The target was RecX from Aeromicrobium, possibly a single domain of it, a bacterial regulator of the recombination protein RecA. Its site comprised several helices and adjoining loops, where nonpolar side chains lay among charged ones. All structures and binding outcomes here were computed, not measured in a laboratory.

Target sequence: MSPEELTSFAKEIVVRKLSERAHSRSDLAQALAKKQVPEGVVEATLDKFEVAGLIDDEEFARSWVQARQRGKGLSSRALAMELRRKGVDDEISKEVLSEIDPEAEVQAAHRLVQTKLRSMARFDDTTKIRRLTGMLARKGYSPQMAFDVVRQELGAEAQALDSM

Starting binder, a 77-residue, three-helix minibinder: MSSKERRKALLRSLRENYEAIKKIDPSEADKAKEALEQFIRLLIYLIEERKSEGDDELVKKLKKLLKKAKKSLEALA

Predicted complex (target, then binder):
């Protein structure tokens, strides 16, 4: 392909991807690399879209965090890992994630446990602790936070039963 | 692929993606709104680029699609 044909090809790929949804710069670069677009053409093409405001990793990260936190109840640690996989710079990720209220994160863990407990009435406490801490671990909560939340919720459950 | 064929392929792709955005479940209205806003920004960019290249036929078709996308976004407000 001529240089002009490669540039036009790269631009068409980026336009199609951006017409579907926002993407990180890294995602678009990987898509172009898989089509064997030379690195120089990749960078020049993505620079044009970035200058035009169609690629903005900070905006992408904010949208991603908002959607994933609301939909999945992920911890900030898990969100950071997702953004890294999307190729978002760690400094951008830290800035975006610093906007999450730490108490809201703890409360989200409590709600996840409360919801799951409603389906676990027949399990003993040992099984509840193991499964609930495992669930929180998969959502990226630290082992200490996971155990503390689960212990508090099981204590509240036990106290509620005693107050019949 | 000829310039005319490229133009037709681009318009088909844009129209297909617009229709896909319209099919996003109403329970995911935030996702649909973000997708429409991104799509509109892209159309504005393409319109300005193709105006500077003198591609008046494509510009006319892109403006028609932009009008539809703006109406859809307004309906989500």

Initially, the binder's second helix laid Leu42, Tyr45 and Leu46 against a patch formed by the target's Val15, Leu18, Phe49, Ala52 and Leu54. The binder's Asn17 and Phe39 met target Ser19, while its Arg6, Arg41 and Glu49 formed salt bridges with target Glu12, Glu59 and Lys11, respectively. Every substitution below was made in the binder.

## Candidate 1: Asn17Asp and Glu49Lys

After Asn17Asp and Glu49Lys, predicted binding fell sharply, and no reliable pose emerged. Asn17 had hydrogen-bonded to target Ser19, and Glu49 had paired with target Lys11. Lys49 would turn that attraction into repulsion, while Asp17 would bring negative charge near target Glu20, so either could have been responsible. The starting design was retained.

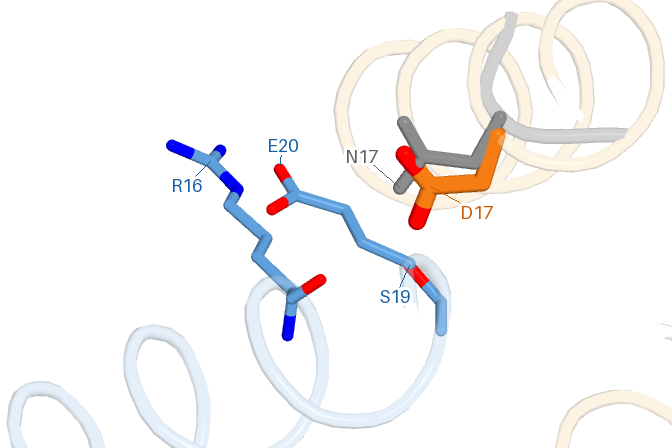
Asn17Asp laid onto the earlier pose near target Arg16, Ser19 and Glu20, with the old side chain gray, the new one orange and target residues blue. In every panel, a dashed line is a polar contact in that particular model; the discussion ignores those that don't recur across predictions.

## Candidate 2: Leu14Tyr and Leu42Ile

Leu14Tyr with Leu42Ile seemed to hurt predicted binding severely and left the pose uncertain. Leu14 had only grazed target Ser19, whereas Leu42 had nestled against target Val15, Leu18, Ser19 and Leu54. Isoleucine branches closer to the backbone and may have fitted poorly, or tyrosine may have been too bulky. Neither was kept.

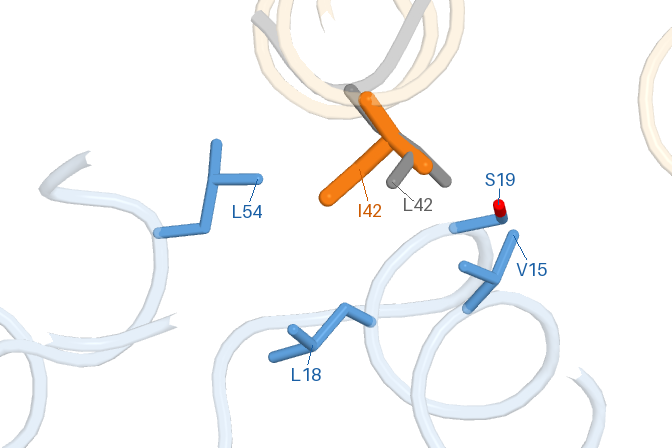
Leu42Ile beside target Val15, Leu18, Ser19 and Leu54.

## Candidate 3: Arg6Lys and Tyr45Leu

Against the starting design, Arg6Lys with Tyr45Leu was predicted to lose by a wide margin, with no dependable pose. Lysine preserved the charge that had paired with target Glu12, but leucine lacked the broad ring that had covered target Phe49, Ala52 and Leu54. Lost packing was a plausible, unproven cause, and both were discarded.

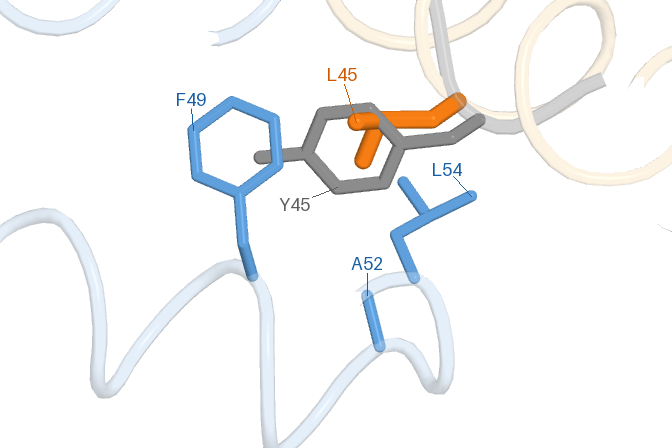
Tyr45Leu beside target Phe49, Ala52 and Leu54.

## Candidate 4: Leu14Trp and Arg50Gln

Modelled binding after Leu14Trp and Arg50Gln was greatly reduced, and the binder could not be placed with confidence. Glutamine removed a positive charge near target Lys11, ordinarily a relief. Suspicion therefore fell on crowding by a large ring at position 14, near target Ser19, although no candidate isolated it. The pair was dropped.

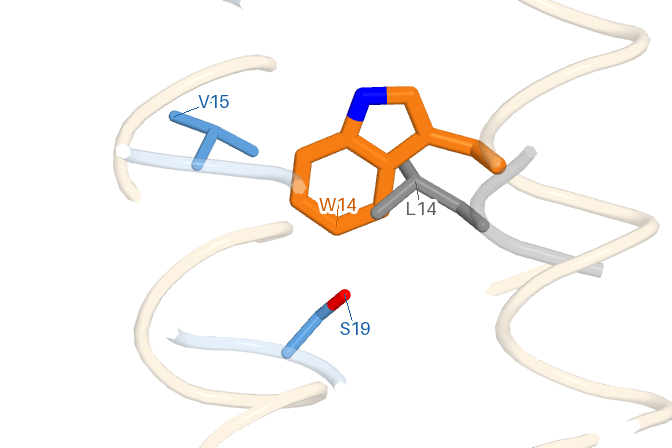
Leu14Trp near target Val15 and Ser19.

## Candidate 5: Ser13Tyr and Asn17Met

Ser13Tyr with Asn17Met appeared to damage predicted binding badly, yielding no trustworthy pose. Tyrosine added bulk where serine had brushed target Arg16, and methionine could not reproduce asparagine's hydrogen bond to target Ser19. Either might have explained the loss, and the starting design stood.

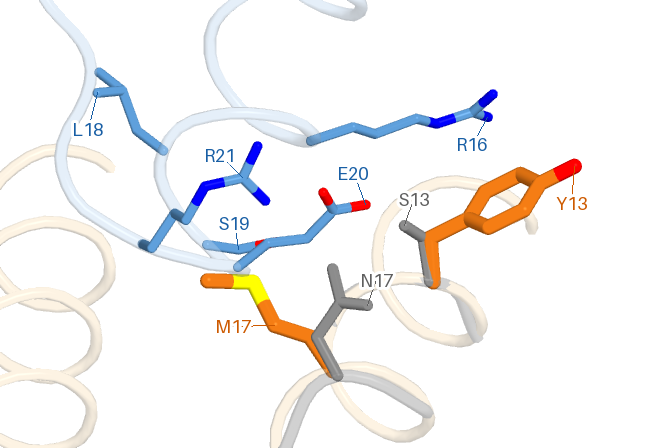
Ser13Tyr and Asn17Met laid onto the earlier pose near target Arg16, Ser19 and Glu20.

## Candidate 6: Leu58Phe

Against the starting design, Leu58Phe likely won on predicted binding and became the best design so far. Neither side chain at this third-helix position made steady target contact. Elsewhere, the binder's Arg50 traded its proximity to target Lys11 for a salt bridge with target Glu12. Phenylalanine may have adjusted the binder's internal packing, but any such effect was indirect.

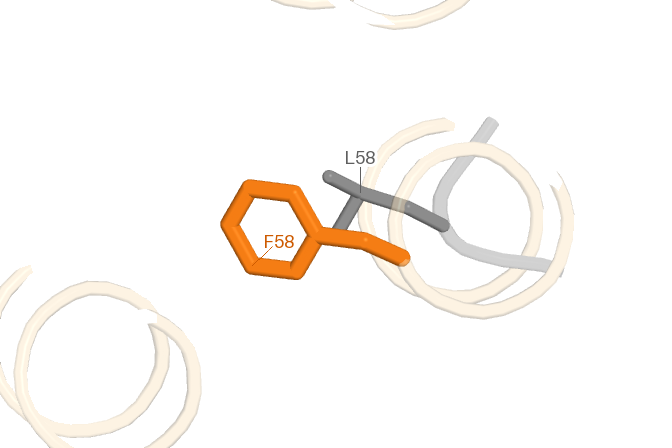
Leu58Phe, with no target residue close enough to be drawn.

## Candidate 7: Leu10Arg and Arg41His

After Leu10Arg and Arg41His, predicted binding was reduced. Arg10, replacing a marginal leucine contact, paired with target Glu12 but approached the like-charged target Lys11, and Arg50 lost its own bridge to Glu12. His41 gave up the salt bridge to target Glu59 for a hydrogen bond to the backbone of target Ala52 and packing against Gly53 and Leu54. The new contacts apparently did not repay these costs, and neither substitution was kept.

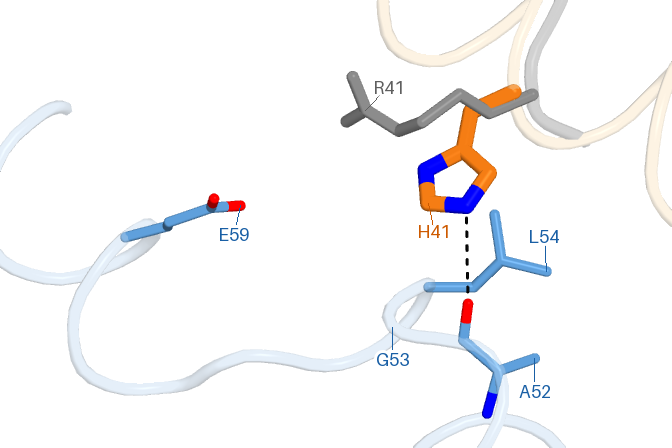
Arg41His among target Ala52, Gly53, Leu54 and Glu59.

## Candidate 8: Glu34Val and Ala35Arg

Glu34Val with Ala35Arg seemed to help predicted binding, and both were carried forward. Valine lost glutamate's faint contact with target Ser63. Arg35 reached where alanine could not, hydrogen-bonding to the backbone of target Ser19 and Glu20 and resting against Arg21. Arginine suits exposed backbone carbonyls, which may explain a gain despite the loss of the bridge between Arg50 and target Glu12.

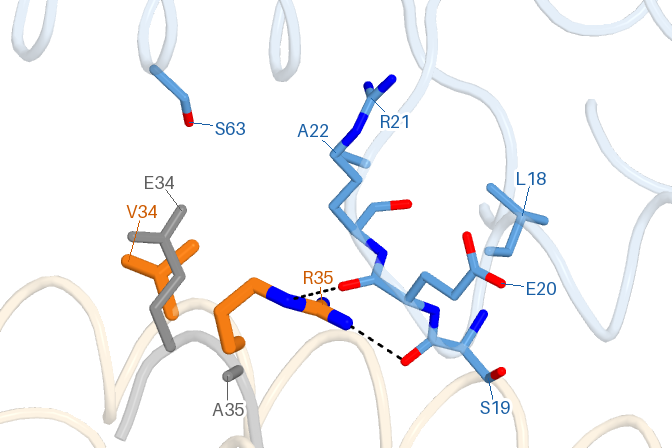
Ala35Arg and Glu34Val near target Ser19, Glu20, Arg21 and Ser63.

## Candidate 9: Arg50His

Against the best design so far, Arg50His likely tied on predicted binding and was not adopted. Arg50 by then only skimmed target Glu12, and histidine made no steady contact, so little appeared to be at stake.

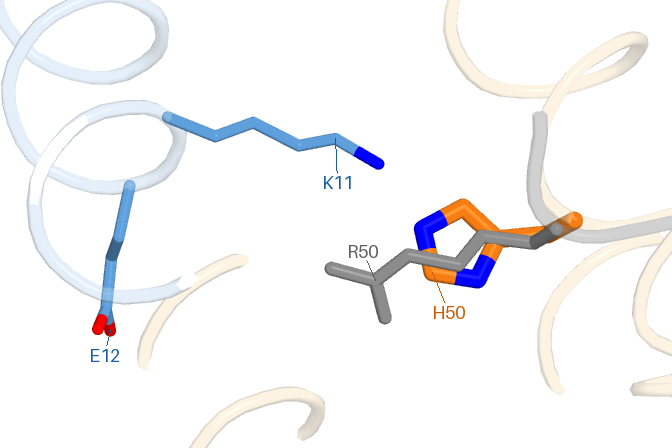
Arg50His near target Lys11 and Glu12.

## Candidate 10: Phe39Lys and Leu42Glu

Computed binding after Phe39Lys and Leu42Glu was reduced, and the binder took a different pose. Phe39 had leaned on target Ser19, and Leu42 on target Val15, Leu18, Ser19 and Leu54; neither replacement held a steady contact. Burying charge against this largely nonpolar surface was probably too costly. Both were set aside.

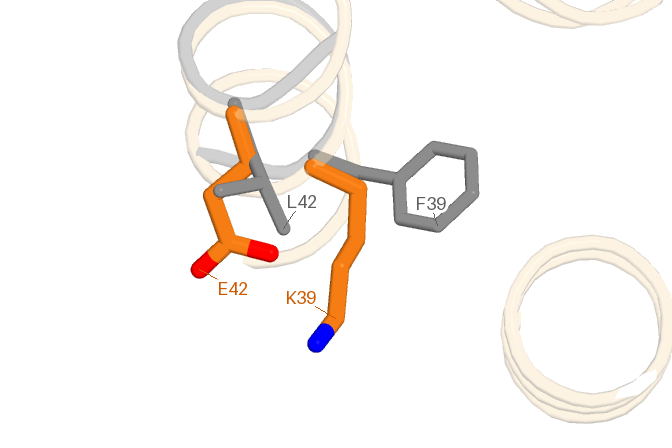
Leu42Glu and Phe39Lys with the old binder laid onto the new pose, and no target residue close enough to be drawn.

## Candidate 11: Val34Glu and Gln38Leu

Val34Glu with Gln38Leu appeared to strengthen predicted binding, giving a new best design so far. The restored Glu34 now hydrogen-bonded to target Ser63. Where Gln38 had brushed target Ala22 and Glu59, leucine packed against target Arg21 and Ala22, plausibly suiting arginine's aliphatic stem and alanine's methyl group. Arg35 lost its backbone hydrogen bonds, so the gain did not depend on retaining them.

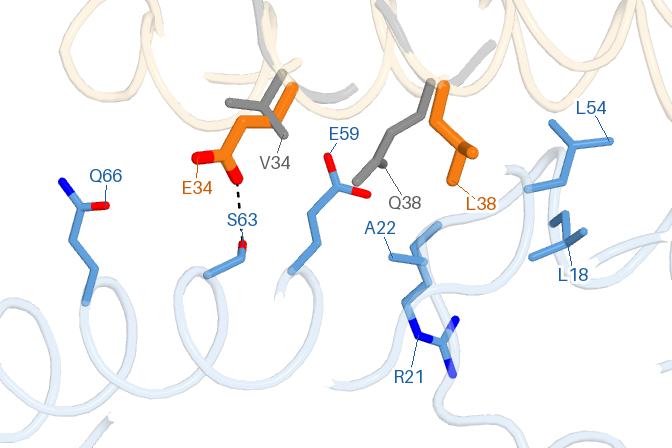
Gln38Leu and Val34Glu near target Arg21, Ala22, Glu59 and Ser63.

## Candidate 12: Arg7Lys and Ala29Lys

Against the best design so far, Arg7Lys with Ala29Lys was predicted to tie. Neither position engaged the target steadily before or after, and the pair was not kept.

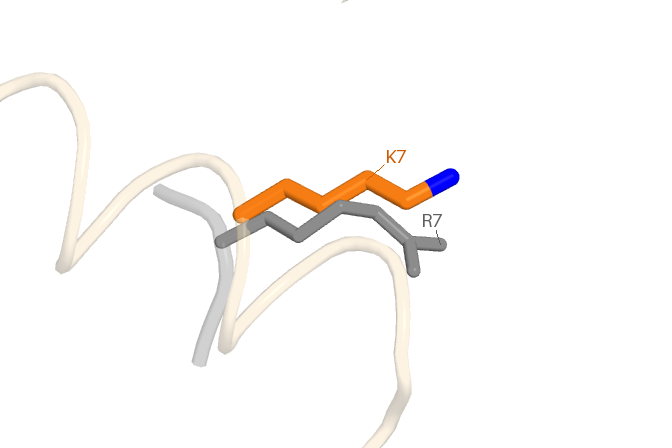
Arg7Lys, with no target residue close enough to be drawn.

## Candidate 13: Ala29Lys and Ser72Ala

After Ala29Lys and Ser72Ala, predicted binding was essentially unchanged, and neither was adopted. Both positions stayed out of the interface, and alanine's greater helix preference brought no evident benefit.

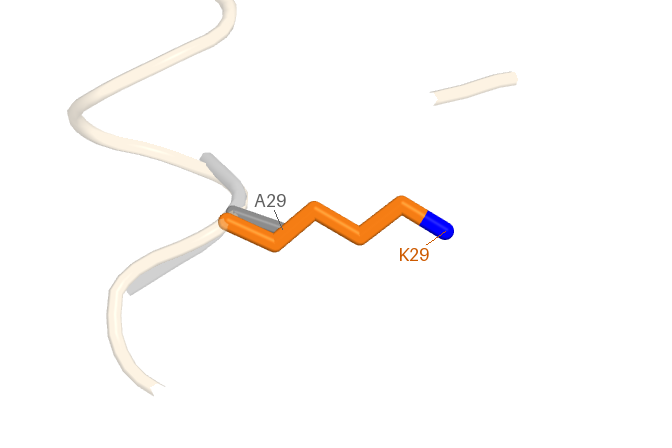
Ala29Lys, with no target residue near enough to show.

## Candidate 14: Ala77Gln

Ala77Gln seemed neutral for modelled binding and was not retained. At the binder's C-terminus, glutamine's amide found no steady target partner, just as alanine had found none.

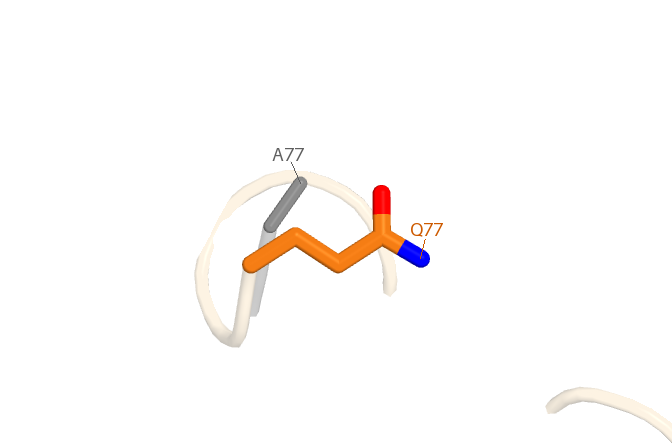
Ala77Gln, with no target residue close enough to be drawn.

## Candidate 15: Ala29Lys

Ala29Lys alone likely matched the best design so far in predicted binding and was passed over. The added charge again met no target residue steadily, consistent with both earlier pairings.

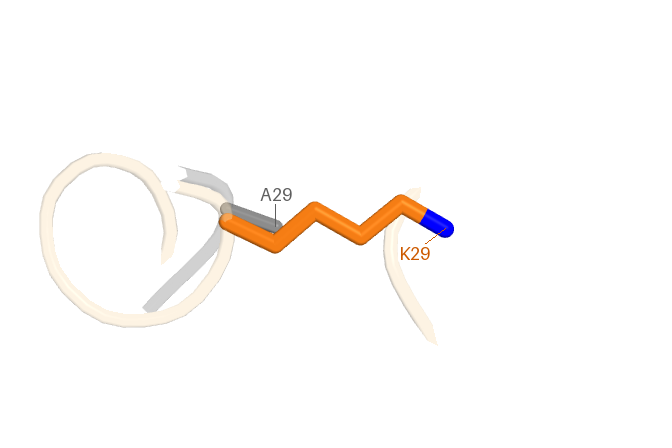
Ala29Lys, with no target residue near enough to show.

## Candidate 16: Arg7Lys

Predicted binding after Arg7Lys alone stayed about level, so arginine remained. The exchange conserved positive charge at a first-helix position without lasting target contact.

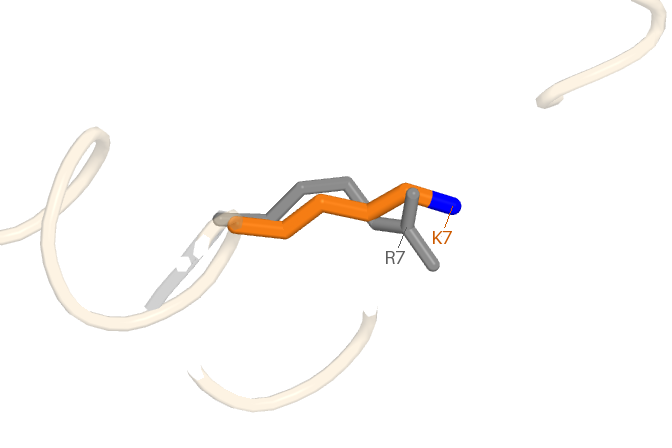
Arg7Lys, with no target residue near enough to show.

## Candidate 17: Ala9Asp

Ala9Asp appeared to make no difference to computed binding and was not kept. Aspartate turned a glancing contact with target Arg16 into a salt bridge, and the binder's Leu10 also packed against that arginine. Peripheral ion pairs often barely repay the cost of shedding water, which may have applied here.

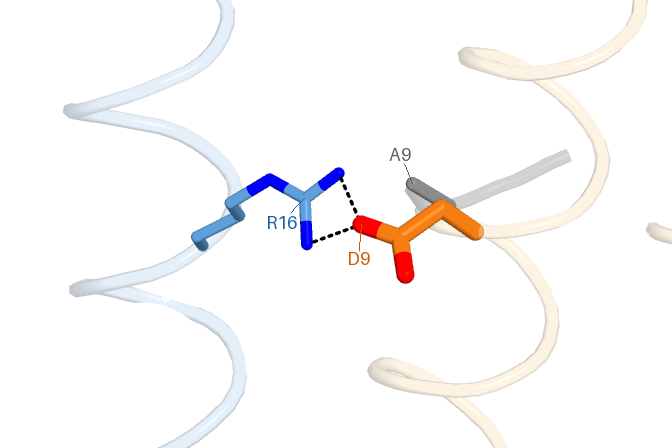
Ala9Asp beside target Arg16.

## Candidate 18: Arg50Ala

Against the best design so far, Arg50Ala likely tied on predicted binding and was not adopted. Alanine removed the like charge near target Lys11 and made no steady contact, while the binder's Arg6 gained packing against target Glu12. As with histidine, the result suggested that position 50 mattered little in these later designs.

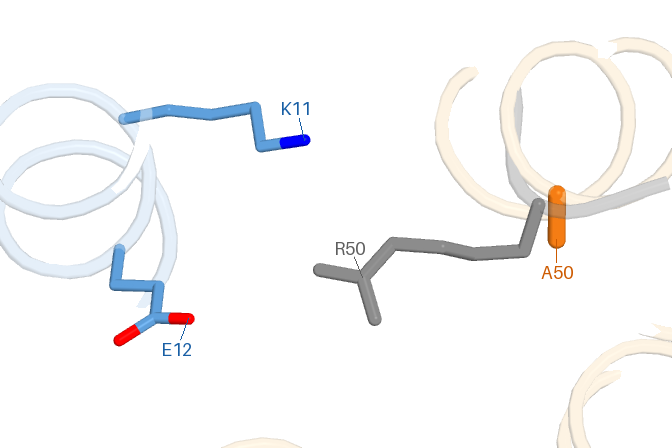
Arg50Ala near target Lys11 and Glu12.

## What the predictions favored

Candidate 11 was the best overall, with a confidently modelled interface and far better predicted binding than the start. It carried Ala35Arg, Gln38Leu and Leu58Phe, with position 34 back at glutamate.

Final sequence: MSSKERRKALLRSLRENYEAIKKIDPSEADKAKERLELFIRLLIYLIEERKSEGDDEFVKKLKKLLKKAKKSLEALA

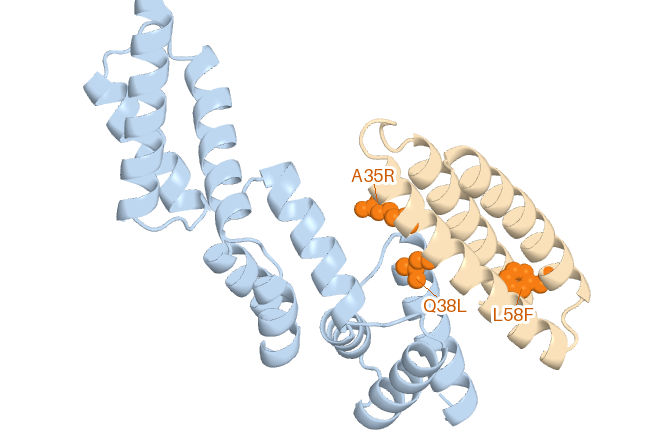
The final complex, with the target pale blue, the binder pale orange and side chains differing from the start as orange spheres.

The predictions favored a nonpolar face on the binder's second helix: Leu42 and Leu46 over target Val15, with Leu42 also reaching Leu18 and Leu54; an aromatic Tyr45 over target Phe49, Ala52 and Leu54; Phe39 against target Ser19; and Leu38 against target Arg21 and Ala22. Around it lay complementary polar side chains, with the binder's Asn17 and Glu34 hydrogen-bonding to target Ser19 and Ser63, and its Asp30, Arg41 and Glu49 pairing with target Arg70, Glu59 and Lys11. Phe58 helped predicted binding without steady target contact, and Arg35 arrived with a predicted gain although its hydrogen bonds did not persist.

The predictions disfavored designs with charge at binder positions 39 and 42, large rings at 13 or 14, isoleucine at 42, a smaller side chain at 45, replacement of Asn17 or Arg41, or new positive charge near target Lys11. All those losses came from paired substitutions, so individual blame remained an inference. Changes at binder positions 7, 9, 29, 50, 72 and 77 that were tried on the later designs offered no predicted gain, even when one added a salt bridge.